The target is an acyltransferase, or possibly one domain of it: MIAALWFRAPARARLHALRELYRRFFGENTPDARGRRLLAEWLSPAQFAQFEQYRYFDVIGCDTGKRYRIHYGTAANVHEIDDAGIATMGWCFVPSGFLVPGDVMLAQKIALETDERQALALANRFPPATHSEHFYRRPF

The starting binder is a minibinder of 70 residues: MSRAEQIAQMMFESFKQEARPGYKLVKSELTKIDEDDDSETYEIKLTYEKDDDGLVRVYDETRPFVVKKQ

Computed backbone of the complex, before any changes:
Amino acid sequence: MIAALWFRAPARARLHALRELYRRFFGENTPDARGRRLLAEWLSPAQFAQFEQYRYFDVIGCDTGKRYRIHYGTAANVHEIDDAGIATMGWCFVPSGFLVPGDVMLAQKIALETDERQALALANRFPPATHSEHFYRRPF
Amino acid sequence: MSRAEQIAQMMFESFKQEARPGYKLVKSELTKIDEDDDSETYEIKLTYEKDDDGLVRVYDETRPFVVKKQ
């Protein structure tokens, strides 16, 4: 099929198609891209929809029933959230070695969904940030 | 560098990389504010600015957290 499209396209379209195949092949084979594909294979349909739209997904802790939002990343990326989606606590799971975000998020999903108490015992807590705002007029 | 400090640095870098559309990170600080036998307590302060034609909105975040020494 690709070869048939190749021979029938104009020269500019063929060059564009080659560039896209090159980018896709090398982009899809980086450790980060492979990690995202593996994560996507393990996500429920609802989690996959969240991840595609927001780059996070929610899991339910198997021991407490609490909801956690796992954001794309490797550290300090897990937030315990209430029914309104407001973060009430953050949980940092320290990765072992050099893991890409997809692998880390998958491990966090599995840990919280299958062994929540042990996962939380090993994690470091961080409460929600407090913040303030003010304004000033730049003198120039 | 201790294990707790390494973890605190990882968290610090992660929080600094969070996007804030329209804002520029102008200041970041990681400070150890307490320690006991089992843990160390750190504080992250991040300051963002958004300049709208000379009116600058400053957004300050403060986040304390505890790291287990293990």

The site centres on the target's stretch from N124 to R138. The binder's third strand runs alongside it, pairing backbone to backbone with target T130, S132, H134, Y136 and R138, while the binder's first helix rests against target A75, A76, C92, V94, P95 and F126. All structures and binding outcomes here are computed, and none has been measured. Each design is compared with the reference, the best design up to that point, which is initially the starting binder.

How should the V58->S design rank against the reference in predicted binding? Far below it. Binder V58, in the third strand, pairs with the backbone of target H134 and lays its side chain against H134 and Y136. With serine, the complex cannot be placed reliably. Valine favors strands and offers a nonpolar surface to both rings, so the smaller, polar serine probably gives up both advantages.

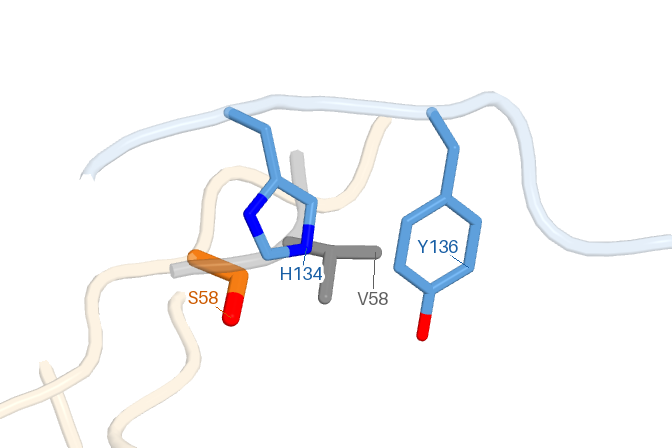
V58->S beside target H134 and Y136, with the old side chain in gray, the new one in orange and target residues in blue. In every panel, a dashed line is a polar contact in that particular model; only those that persist from model to model count as bonds in the text.

What is the predicted effect of R57->Y on binding? Neutral. Binder R57, in the same strand, forms a salt bridge with target E133 and leans on F135. Tyrosine keeps the F135 contact, and the binder's loop residue R20 takes up a salt bridge with E133, which may make up for the lost charge.

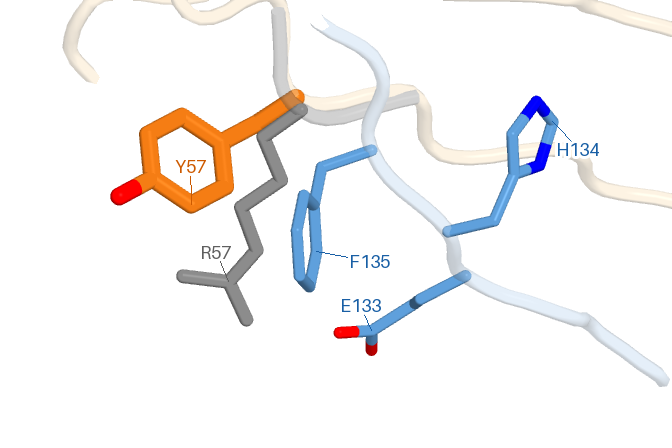
R57->Y with target E133, H134 and F135.

Is the R57->K design predicted to be a stronger binder? No, it should bind about as well. Lysine retains both the salt bridge to target E133 and the contact with F135. A positive charge on a long, flexible chain seems to do the same job as arginine.

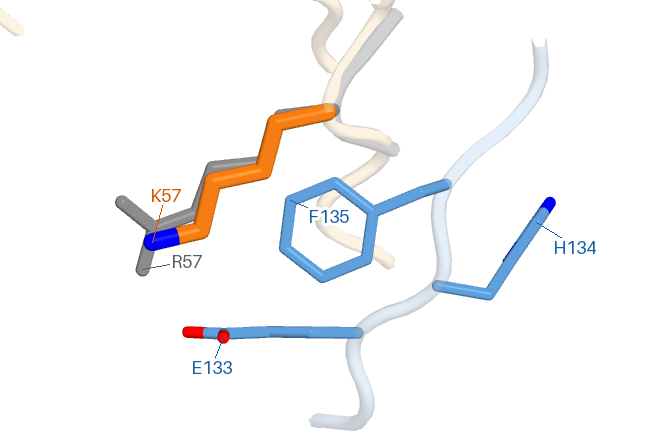
R57->K with target E133, H134 and F135.

Is E49->F likely to strengthen binding? No, it is predicted to weaken it greatly. Binder E49, in the second strand, hydrogen-bonds to target Y136. Phenylalanine cannot make that bond, and no dependable binding arrangement emerges. Whether the missing bond or some other disturbance causes so large a drop is unclear.

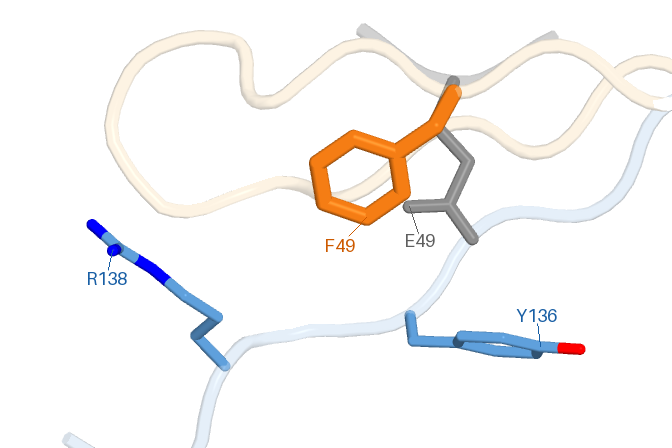
E49->F near target Y136 and R138.

Will the target be bound less tightly after R57->H and Y59->N? Yes, much less tightly, by prediction. In the reference, binder R57 meets target E133 and F135, and binder Y59 lies against H131 and E133. With both changes, the binder's position becomes uncertain. Shortening two neighboring side chains could leave this face of the strand poorly covered, but neither change can be blamed alone.

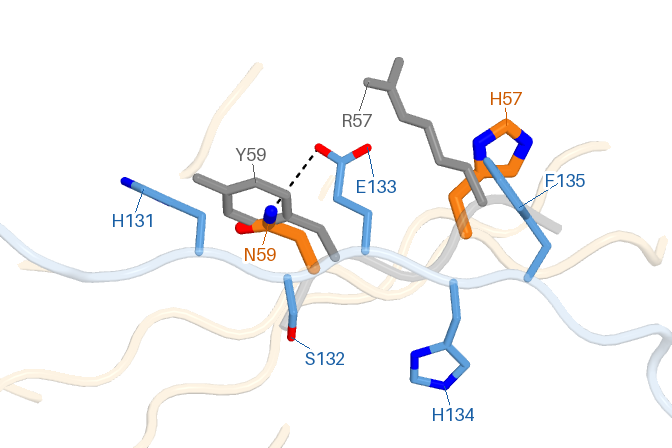
R57->H and Y59->N along target H131 to F135.

Where does the L55->Y design rank in predicted binding? Level with the reference. Binder L55, at the start of the third strand, touches target F135 and R137. Tyrosine touches Y136 and R137 instead, so the larger ring appears to trade one contact for another. The starting binder remains the reference.

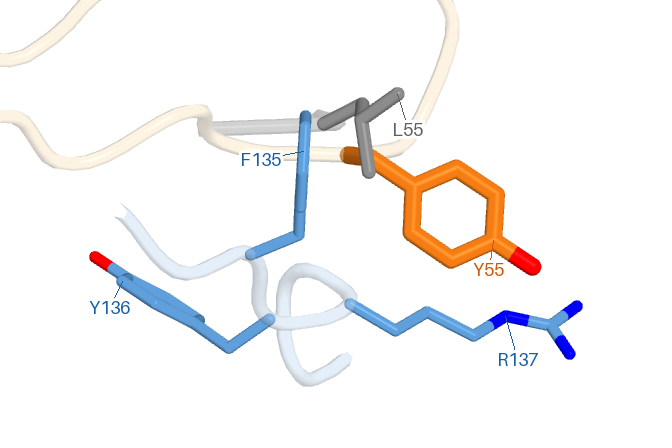
L55->Y with target F135, Y136 and R137.

What is the predicted effect of F15->P together with V56->D? Strongly negative. Binder F15 reaches from the first helix to target A76 and F126, while binder V56 pairs with the Y136 backbone and sits against Y136 and R138. The changed binder has no trustworthy placement on the target. Proline disrupts helices, and aspartate is a charged, poor strand former, so either could be responsible.

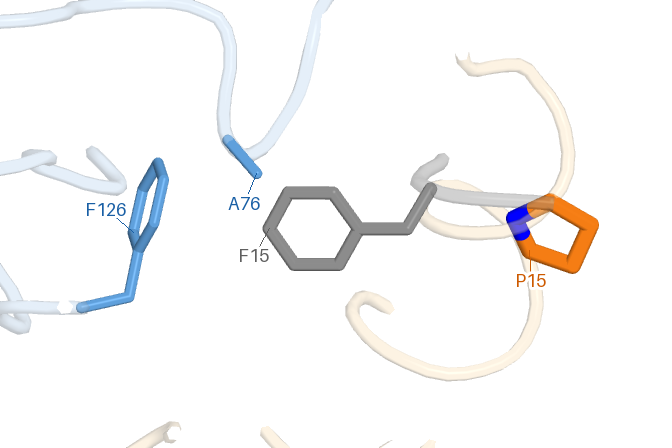
F15->P near target A76 and F126, with the variant laid onto the earlier design's pose.

Is the design with R63->Q and V66->I predicted to be a stronger binder? Yes, stronger. Both positions lie late in the binder's third strand. Q63 keeps arginine's contacts with target F126 and A129 and adds a hydrogen bond to the P127 backbone. V66 only grazes target N124 and R125, whereas I66 pairs with the R125 backbone and rests against R125 and P127.

The strand seems better fastened, even though binder M11 loses target F126 and binder S14 loses A75. The gain belongs to the two changes jointly, and both carry forward in the new reference.

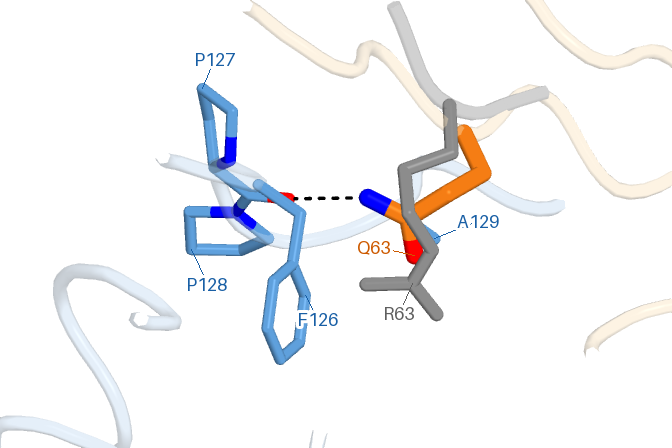
R63->Q beside target F126, P127, P128 and A129.

Are D51->Q and T62->H likely to strengthen binding? No, the prediction is that they weaken it. Binder D51, in the second strand, has a salt bridge with target R138, which neutral glutamine reduces to a faint contact. In the third strand, H62 keeps threonine's backbone bond to target T130. The lost charge pair is a plausible cause, although replacing strand-friendly threonine may also cost something.

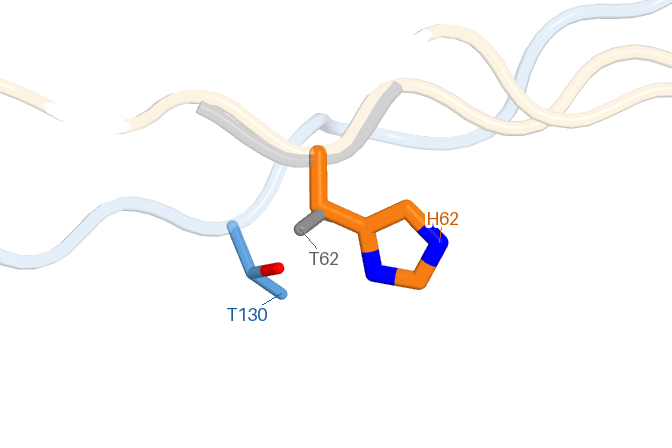
T62->H beside target T130.

Will the target be bound less tightly after E61->V? No, about equally tightly in the prediction. Binder E61 touches target A129 and has no salt bridge to lose. Valine touches H131 instead, and binder K68 picks up a hydrogen bond to the target's A123 backbone. These shifts seem to amount to little overall.

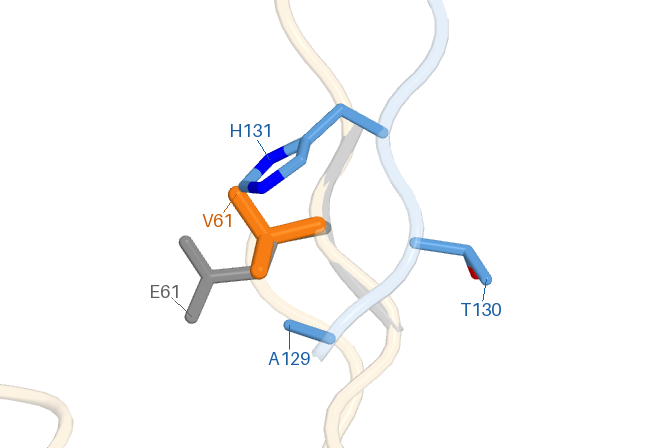
E61->V with target A129, T130 and H131.

How should Y59->L rank in predicted binding? Level with the reference. In this reference, binder Y59 both touches target H131 and hydrogen-bonds to it. Leucine keeps only the side-chain contact, which suggests that covering H131 is enough and the hydrogen bond is dispensable.

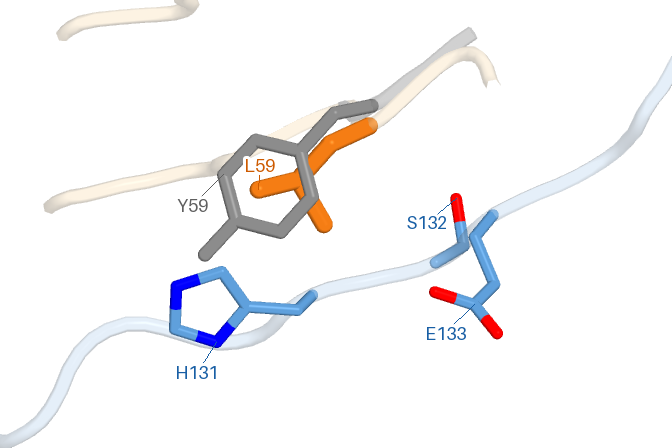
Y59->L with target H131, S132 and E133.

What is the predicted effect of I44->A on binding? Positive. Binder position 44 is in the second strand, and neither residue there has a lasting contact with the target. Elsewhere, binder M11 gains target N124 and F126, and binder S14 recovers its hydrogen bond to the A75 backbone, while binder R57 lets go of F135. The smaller side chain may let the helix settle differently against the target, an indirect effect that the contacts cannot confirm. This design becomes the reference.

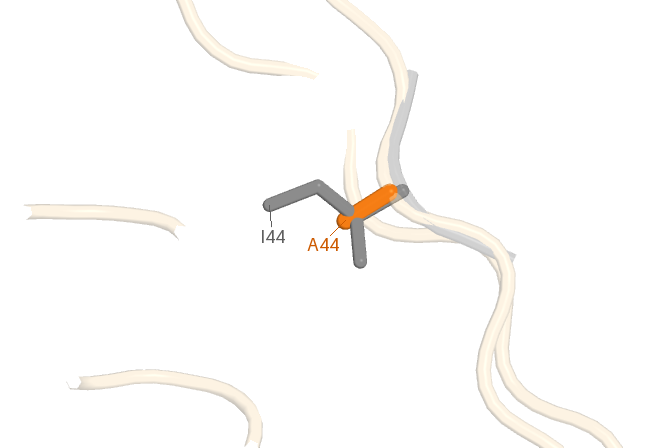
I44->A, with no target residue close enough to be drawn.

Is the design with M11->L and P64->V predicted to be a stronger binder? No, it is a weaker one. From the helix, binder M11 reaches target C92, N124 and F126, but leucine reaches only C92. In the third strand, V64 keeps proline's contact with target P127. Hydrogen bonds also disappear from binder S14 to target A75 and from binder K68 to target L120 and A123. Shorter, branched leucine may fit less well than methionine, though the two changes cannot be separated.

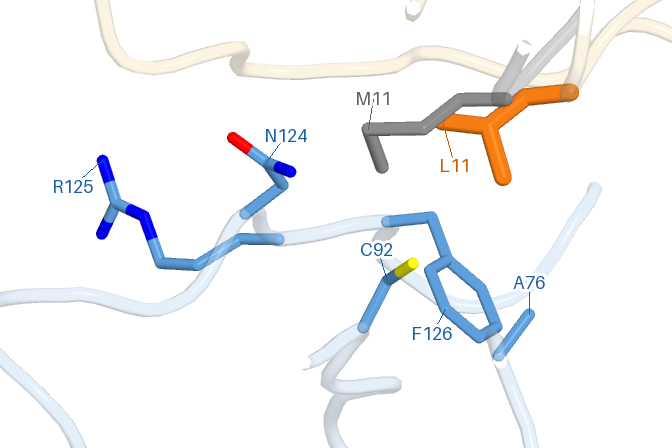
M11->L among target A76, C92, N124, R125 and F126.

Is M11->F likely to strengthen binding? No, it is predicted to weaken it sharply. Phenylalanine keeps methionine's contacts with target C92, N124 and F126 and adds A76. Around it, however, binder F15 loses A76, Q63 loses F126 and R20 loses its salt bridge to E133. The rigid ring probably crowds its neighbors in a space that flexible methionine can follow, so an extra contact at one residue need not mean a better interface.

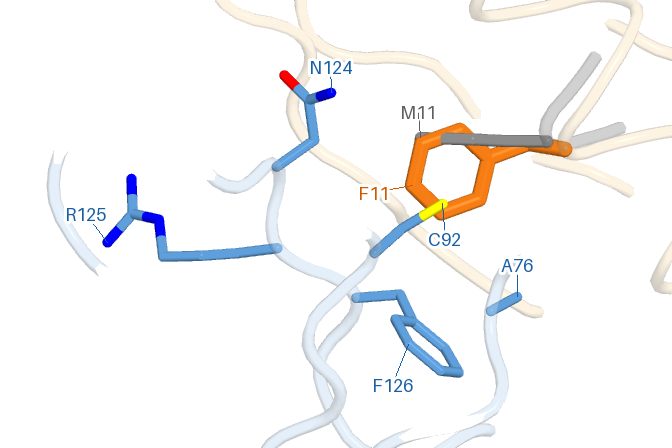
M11->F among target A76, C92, N124, R125 and F126.

Will the target be bound less tightly after Q63->M? Yes, the model has it bound far less tightly. Methionine retains only the contact with target A129, giving up glutamine's contact with F126 and its hydrogen bond to the P127 backbone. Binder R20 also loses target E133. Methionine has no side-chain donor to replace the amide. The earlier arginine also lacked that bond but did touch F126, so losing both interactions may explain the size of the drop.

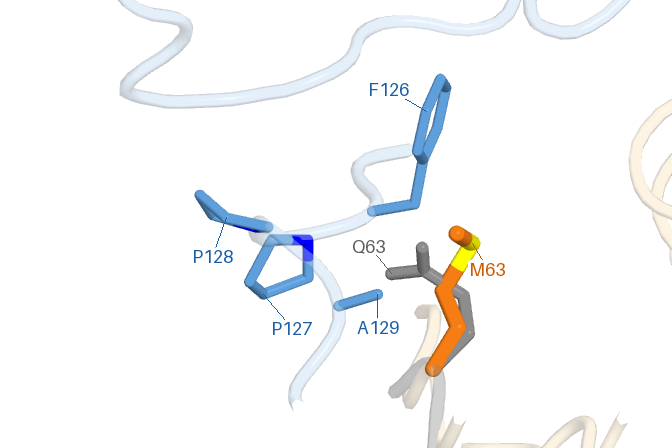
Q63->M beside target F126, P127, P128 and A129.

How should the design with E49->Y and I66->E rank in predicted binding? Level with the reference. Binder E49 now only brushes target Y136, and tyrosine makes no persistent contact. E66 keeps the backbone bond to target R125 and exchanges isoleucine's P127 contact for a salt bridge with R125. At target E133, a hydrogen bond from binder Y23 replaces the R20 salt bridge, and binder V58 loses Y136.

Gains and losses may cancel. A ring at position 49 is tolerated in this setting, so the earlier phenylalanine result is no general rule against aromatics there.

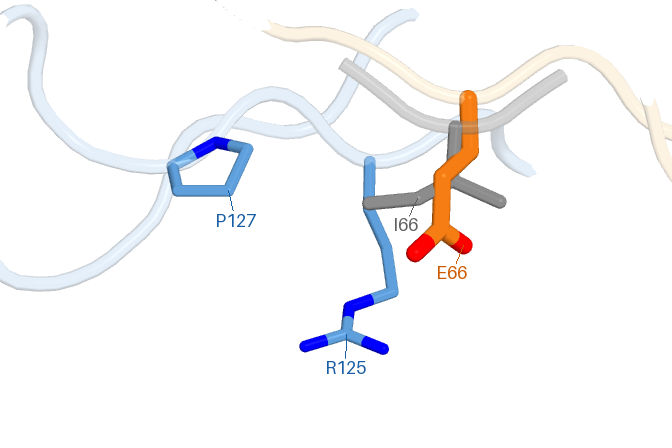
I66->E with target R125 and P127.

What is the predicted effect of Y59->H with I66->N? Neutral. H59 keeps tyrosine's contacts with target H131 and E133 and hydrogen-bonds to both. N66 loses target P127 but preserves the backbone bond to R125, while binder R20 loses its salt bridge to E133. The new hydrogen bonds may offset these losses, or may add little because they replace bonds to water.

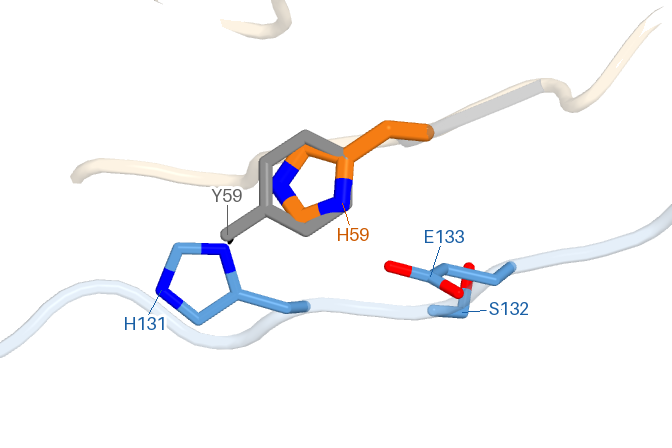
Y59->H with target H131, S132 and E133.

Is the D60->H design predicted to be a stronger binder? No, it should bind about as well. Binder D60 pairs with target S132 through its backbone. Histidine preserves this and adds a contact with target H134, to no evident benefit, which suggests that the backbone does most of the work here.

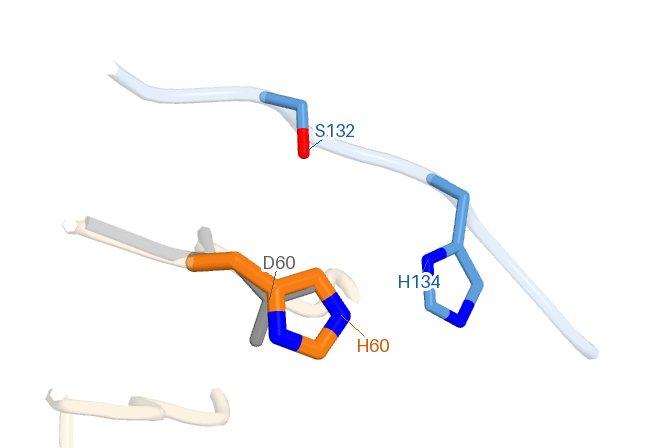
D60->H with target S132 and H134.

The best design overall carries I44->A, R63->Q and V66->I. It has a confidently modelled interface and is predicted to bind far better than the starting binder: MSRAEQIAQMMFESFKQEARPGYKLVKSELTKIDEDDDSETYEAKLTYEKDDDGLVRVYDETQPFIVKKQ

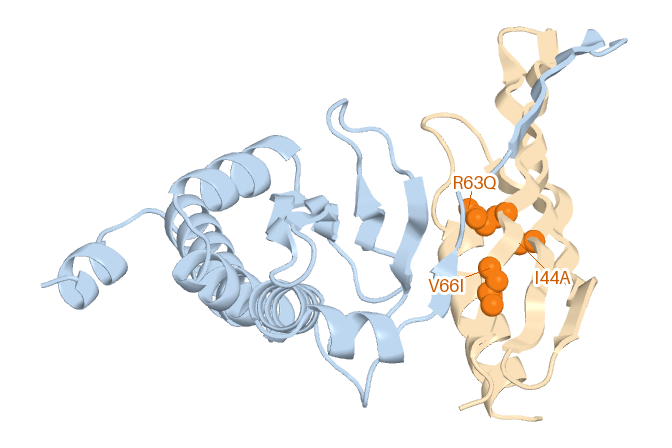
The whole final complex, with the target in pale blue, the binder in pale orange and the side chains that differ from the start as orange spheres.

For this target, the predictions favor a long binder strand whose positions 54, 56, 58, 60, 62 and 66 pair with the target's backbone from R138 back to R125. They favor valine at 58 against target H134 and Y136, and glutamine at 63 to touch F126 and bond to the P127 backbone. In the helix, flexible methionine at 11 suits target C92, N124 and F126, and a small alanine at 44 appears to help indirectly. Nonpolar F15 and V56 and an acidic D51 facing target R138 look worth keeping, though each is changed only as part of a pair.

Binder positions 55, 57, 59, 60 and 61 accept the single changes tried, and 66 keeps its backbone bond with nonpolar, acidic or amide side chains. The predictions argue against serine at 58, phenylalanine at 11, methionine at 63 and, at least in the starting binder, phenylalanine at 49. They also disfavor four pairs: H57 with N59, P15 with D56, Q51 with H62, and L11 with V64.